Student: The target is a DUF2283 domain-containing protein from Oscillatoriales: MEITVDNAVDAAYIRLSSSEIVDSETVSDDIIFDYDKDDRVIGVEVLRFSRQQLDNLLKTIPFESESQKSELINLWNFKRAIA

The starting antibody Fv, numbered sequentially along each chain, is: VH: EVQLVQSGAEVKKPGASVKVSCKASGYTFTFLLLYWVRQAPGQGLEWIGEIYLDEGKINFNEKFKSRATLTVDTSTSTAYLELSSLRSEDTAVYYCARHAFHEYWGQGTLVTVSS VL: DIQMTQSPSSLSASVGDRVTITCKASQNIDENLAWFQQKPGKAPKGLIRSFGIPDSGVPSRFSGSGSGTDFTLTISSLQPEDFATYYCQQYNSTPRTFGQGTKVEIK

Co-folded model of the target and the binder:
Amino acid sequence: MEITVDNAVDAAYIRLSSSEIVDSETVSDDIIFDYDKDDRVIGVEVLRFSRQQLDNLLKTIPFESESQKSELINLWNFKRAIA
Amino acid sequence: EVQLVQSGAEVKKPGASVKVSCKASGYTFTFLLLYWVRQAPGQGLEWIGEIYLDEGKINFNEKFKSRATLTVDTSTSTAYLELSSLRSEDTAVYYCARHAFHEYWGQGTLVTVSS
Amino acid sequence: DIQMTQSPSSLSASVGDRVTITCKASQNIDENLAWFQQKPGKAPKGLIRSFGIPDSGVPSRFSGSGSGTDFTLTISSLQPEDFATYYCQQYNSTPRTFGQGTKVEIK
């Protein structure tokens, strides 16, 4: 899993897997899901990243494993401190 | 599906103004950084300016700052570019675009300025 | 203003070729660069940001690399549908600026 923060637009991208993106869908005000050909969520675009709450992201993102979830938690403070 | 849909083509005389609309659909509008770009016939892309839709912050290319106005109507999920004091050199296709990890572009609006 | 210079201005290549387009910024823009494809009569389409995030429906043969002032778009195996003009854009600072474009023609 990779997390990329673009401070120029206050957005982040959470890449859950390396599959090709074939479709995208807005699922809440700040959250867009990217899907592969098998309708798996493989990426999450997060808008207004500086305003997000970790608990809400943990509830919303369909992690493939507890390991991915833990990885977001561990990276959260680091990425937020840099932003 | 996330889309930006622009208003139709316009024909204007020199000295007039034009107002191009850009309606967002497929997601909640208030979180966009939208920018406007134009492309004169046979030419490259020229950035006009941008608006942060949640706070209304605006940045302009200085070339357009005195003639361009960017506004937003959050109730209709629509952004507007108004360009005044039109000249023949302003003949171009005008695009709105969303600037994030994925770029979404409107279909373009042809503005023709002729006497 | 940050000037963006693309090379080459045009190129011809055969299906299956590896194509490389470069974009040079007049000053450091970190990774704040995007690549676009435009076909005649169509709006530009986002391809790749310098963070390696492809847009929806962008084939894996498209890749971007670089940071600072020198950036590269690579098409690993050119296909007939890749016939288009390609633009880079810096979004590090305002005004945002585009390269002059690179026209890719299929032999």

Tutor: All structures and binding effects here are computed, and would need experiments to confirm them.

Student: What does heavy D54→S + heavy R98→S + light I53→V + light Y91→Q do?

Tutor: It ranks lower than the start, which remains the baseline. Neither has a reliable predicted placement on the target, so contacts cannot explain the drop.

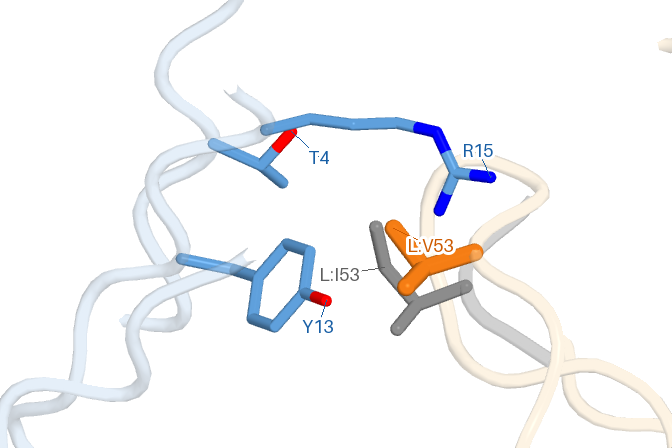
Light I53→V with target T4, Y13 and R15, showing the old side chain in gray, the new in orange and target residues in blue. Here and below, any dashes link polar atoms that lie close in one sampled model; the text follows the consensus of the predictions, so the two can differ.

Student: And heavy D54→E + heavy H99→D + light F51→Y + light T94→Y?

Tutor: That comes out behind in the prediction. The binding arrangement stays uncertain, and no single change can be blamed.

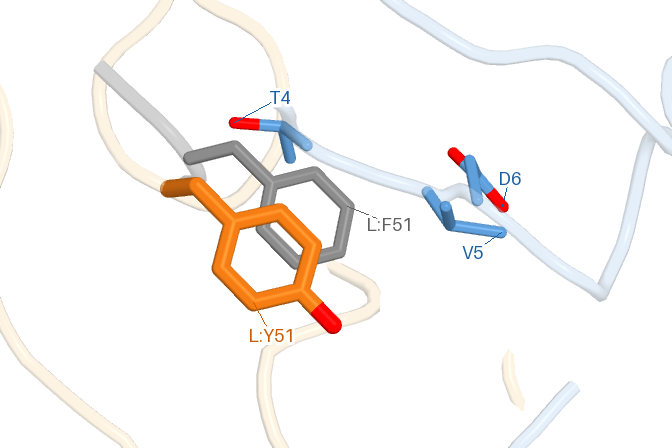
Light F51→Y with target T4, V5 and D6.

Student: What about heavy Y27→H + heavy R98→Y + light S56→N + light Y91→N?

Tutor: The set is predicted to be harmful, again with no dependable interface to interpret.

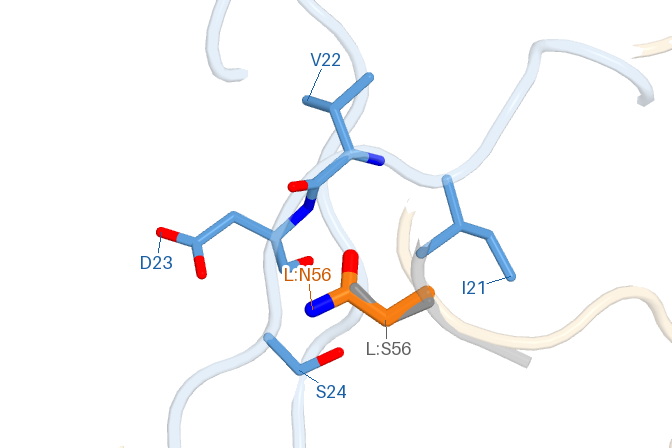
Light S56→N with target I21, V22, D23 and S24.

Student: How does heavy F31→R fare?

Tutor: It ranks about level and is not kept. Trading an aromatic ring for a positive charge in CDR-H1 leaves the placement unresolved.

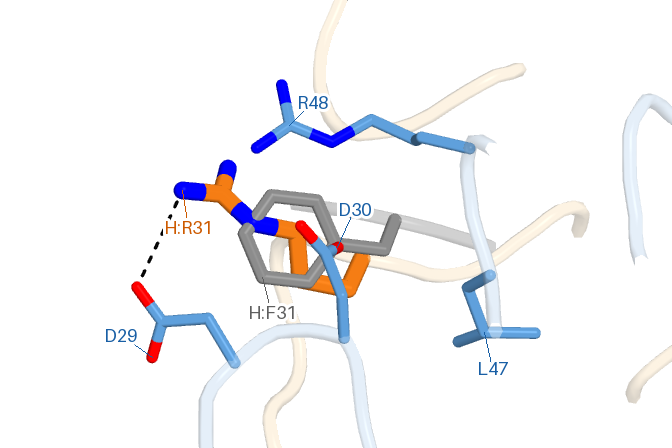
Heavy F31→R with target D29, D30, L47 and R48.

Student: And heavy L33→Q?

Tutor: It is predicted to be harmless, but no help. A polar side chain at this CDR-H1 position does not settle the pose either, so leucine stays.

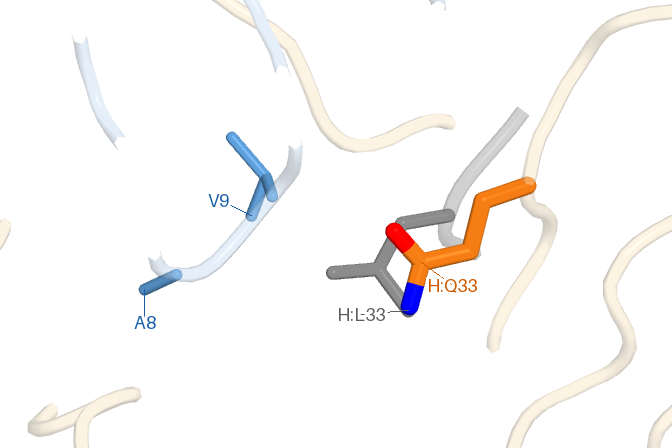
Heavy L33→Q with target A8 and V9.

Student: What does heavy R98→S do alone?

Tutor: It is expected to reduce affinity. Every design replacing this arginine at the base of CDR-H3 has fallen behind, though no trustworthy contacts show why.

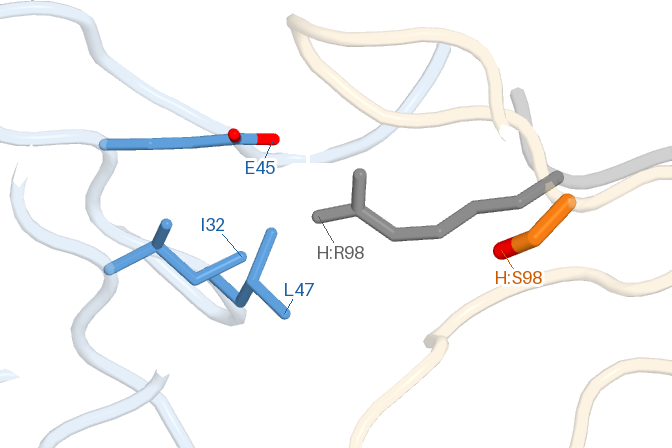
Heavy R98→S with target I32, E45 and L47.

Student: What about heavy F31→R + heavy L32→F + light E31→I + light Y91→H?

Tutor: This design is predicted to bind far better and becomes the baseline. A well-defined pose appears. Heavy R31 forms salt bridges with the target's loop residues D29 and D30, and lies against L47 and R48, despite sharing R48's charge. Heavy F32 also rests on L47. Light I31, in CDR-L1, grazes target T4 and V5, while light H91, in CDR-L3, brushes D6.

Adding a positive charge and removing a negative one plausibly suits this acidic target. But heavy F31→R alone made little difference, so the credit belongs to the combination.

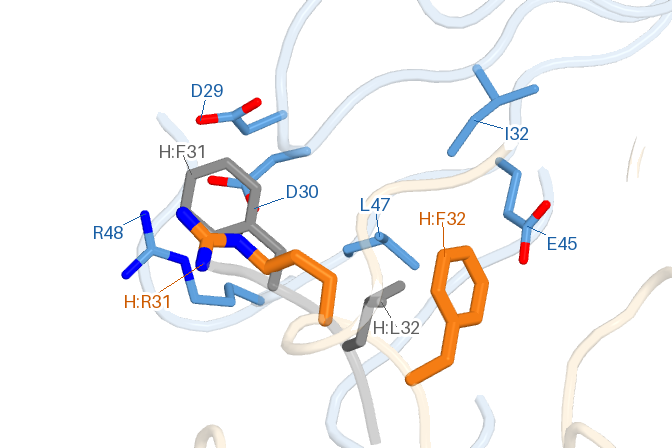
Heavy F31→R + heavy L32→F with target D29, D30, L47 and R48.

Student: From there, what does heavy E55→D + heavy H99→Y + light I31→A + light S50→L do?

Tutor: It ranks far lower, and the pose becomes unreliable. In the baseline, heavy H99 in CDR-H3 hydrogen-bonds to target D6 and sits against V9. The other replaced residues make only glancing contacts: heavy E55 with target A8 through D10, and the light residues around T4. That makes the histidine a suspect, though this design does not isolate it.

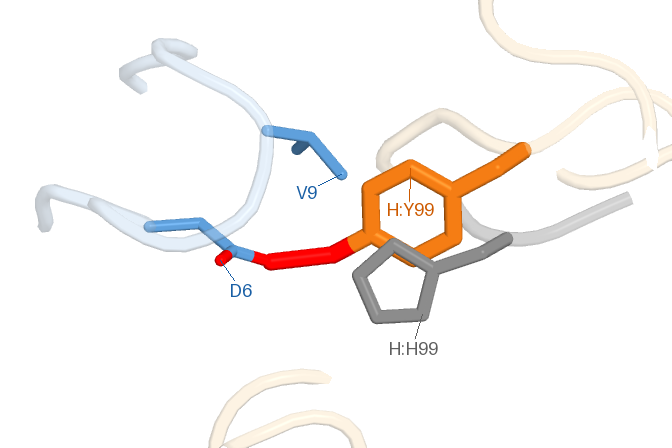
Heavy H99→Y with target D6 and V9.

Student: And heavy R31→N + heavy H99→N + light S56→I + light H91→N?

Tutor: It comes out far behind in the prediction, with no clear placement. It removes heavy R31's salt bridges and heavy H99's bond to target D6 together, and alters light S56 and H91, which skim target I21 and D6. Asparagine can hydrogen-bond, but is short and neutral, so it may be a poor partner for these acidic patches.

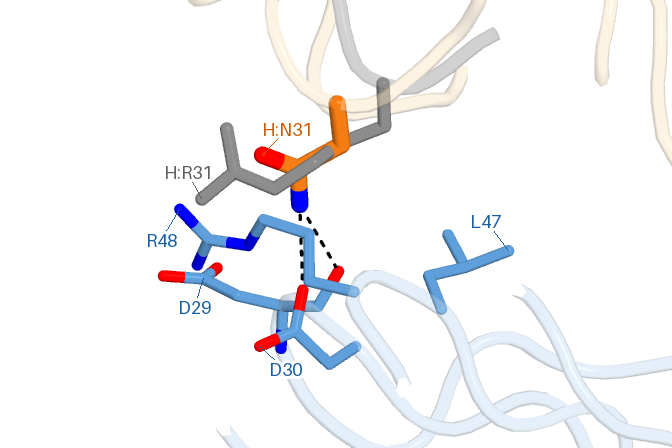
Heavy R31→N with target D29, D30, L47 and R48.

Student: What about just heavy H99→D?

Tutor: That is expected to reduce affinity greatly, and is enough to unsettle the pose. Aspartate would put a negative charge beside target D6, where histidine donated a hydrogen bond. Since the designs with tyrosine and asparagine also fell, histidine's particular size and bonding geometry may matter too.

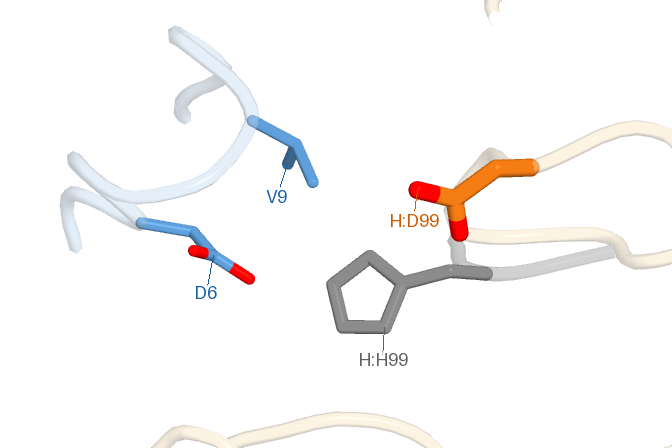
Heavy H99→D with target D6 and V9.

Student: How does heavy R31→Y do?

Tutor: It is predicted to bind much worse. Tyrosine still meets target L47 and R48 and hydrogen-bonds to D29, but the salt bridges vanish. Heavy Y52 in CDR-H2 loses its hold on target V9 and bonds to A8's backbone instead, while heavy F101's backbone gains a bond to target E45. Bulk and hydrogen bonding apparently cannot replace the charge.

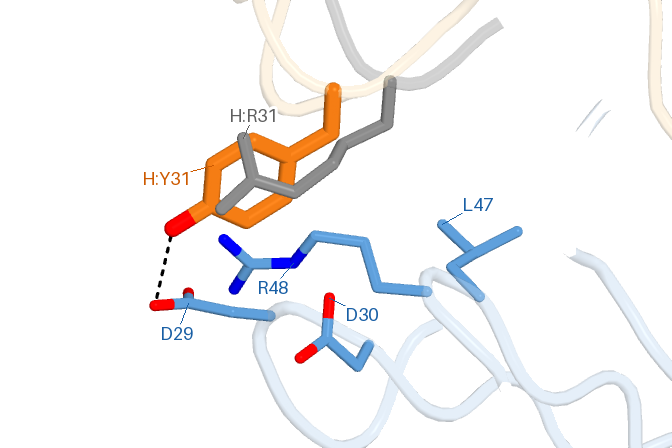
Heavy R31→Y with target D29, D30, L47 and R48.

Student: And heavy R31→G?

Tutor: It ranks far lower. Glycine gives up the salt bridges and packing, leaving only a faint contact with target R48. Heavy Y52 again loses its bond to V9's backbone, and heavy F101 again gains one to E45. Both single replacements suggest that arginine's attraction to the acidic loop outweighs any repulsion from R48.

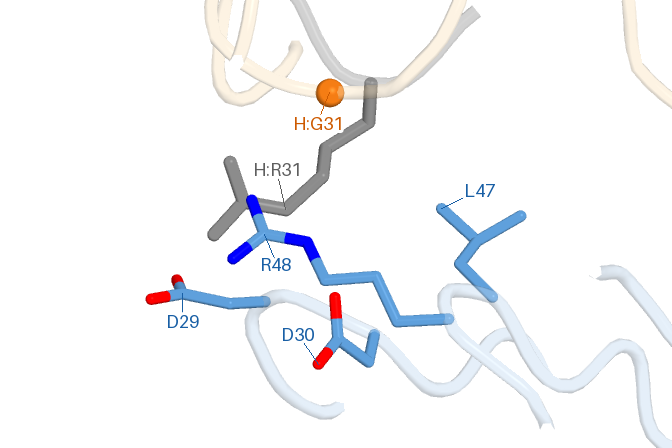
Heavy R31→G with target D29, D30, L47 and R48.

Student: What does heavy T28→L + heavy Y52→Q + heavy F101→M + light S50→Y do?

Tutor: It is predicted to be very harmful, despite adding contacts. Heavy L28 presses more closely on target D29, light Y50 lies against T4 and hydrogen-bonds to D6, and heavy H102 and light S56 settle against target I21.

However, heavy Q52 only grazes A8 and V9, losing tyrosine's packing and backbone bond at V9. In CDR-H3, heavy F101 covered target A11, A12, Y13 and E45; methionine keeps only Y13 and E45, adding a backbone bond to the latter. The lost rings may outweigh the gains, but their effects cannot be separated.

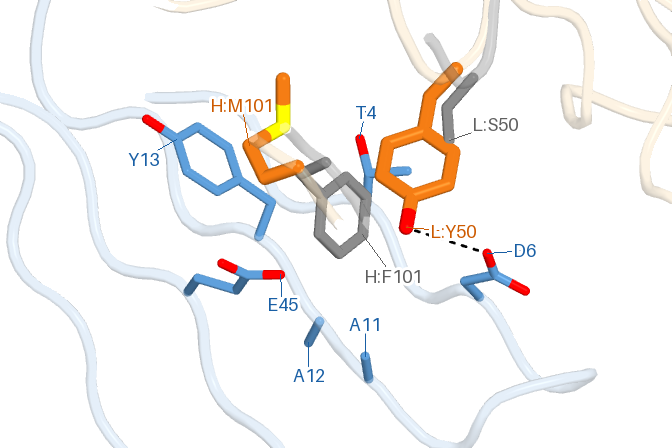
Heavy F101→M + light S50→Y with target T4, D6, A11, A12, Y13 and E45.

Student: What about light G52→N?

Tutor: It is expected to enhance affinity and becomes the baseline. This CDR-L2 position goes from brushing target R15 to hydrogen-bonding with it through the binder's backbone. Light S60, in the framework, gains a backbone bond to target E20. Since both bonds use the main chain, asparagine may help by favoring a suitable loop shape.

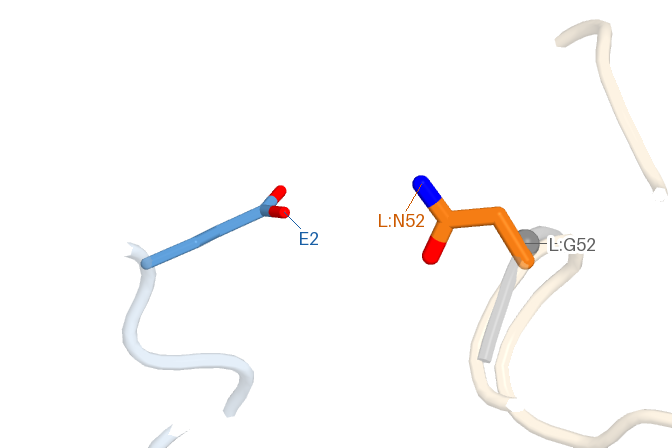
Light G52→N with target E2.

Student: And light R96→Y?

Tutor: It comes out behind in the prediction. This CDR-L3 arginine has no consistent target contact, and tyrosine only skims A8. Heavy F101 gains contact with target D6, but light H91 loses the hydrogen bond it makes to D6 in the current baseline. The arginine may help indirectly, by supporting its loop or supplying positive charge.

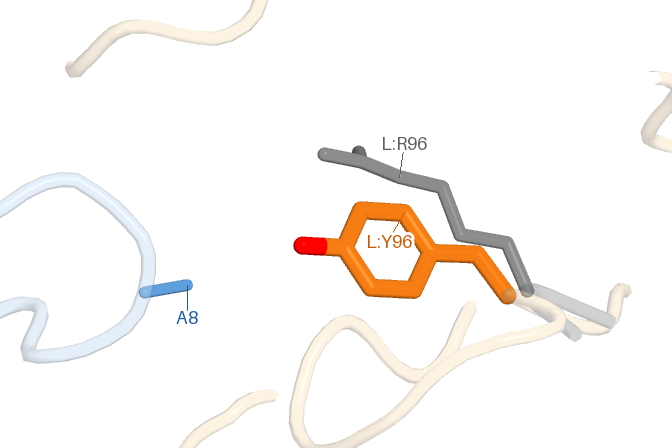
Light R96→Y with target A8.

Student: Which design is best overall?

Tutor: The one carrying heavy F31→R + heavy L32→F + light E31→I + light G52→N + light Y91→H. It ranks far above the start, with a confidently predicted interface: VH: EVQLVQSGAEVKKPGASVKVSCKASGYTFTRFLLYWVRQAPGQGLEWIGEIYLDEGKINFNEKFKSRATLTVDTSTSTAYLELSSLRSEDTAVYYCARHAFHEYWGQGTLVTVSS VL: DIQMTQSPSSLSASVGDRVTITCKASQNIDINLAWFQQKPGKAPKGLIRSFNIPDSGVPSRFSGSGSGTDFTLTISSLQPEDFATYYCQQHNSTPRTFGQGTKVEIK

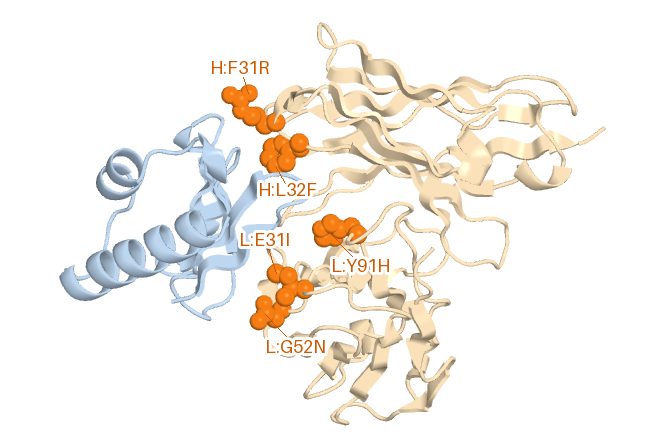
The final complex, with the target pale blue, the binder pale orange and side chains that differ from the start as orange spheres.

Student: What does this target want from a binder?

Tutor: The predictions favor positive charge and hydrogen-bond donors facing its aspartates. In the final design, heavy R31 pairs with target D30, heavy T28 bonds to D29, heavy H99 and light H91 to D6, and heavy H102 to D34.

They also favor aromatic and nonpolar cover: heavy F32 on target L47, heavy L33 and Y52 on V9, heavy F101 across A11 through Y13, and light I53 on T4 and Y13. Light N52, G57 and S60 add backbone bonds to target R15, I21 and E20, respectively. Many of these positions were never varied alone.

The clearest things to avoid are losing the charge at heavy 31 and putting an acid at heavy 99. The predictions also disfavor replacing heavy R98 or light R96, and, less certainly, giving up the rings at heavy 52 and 101.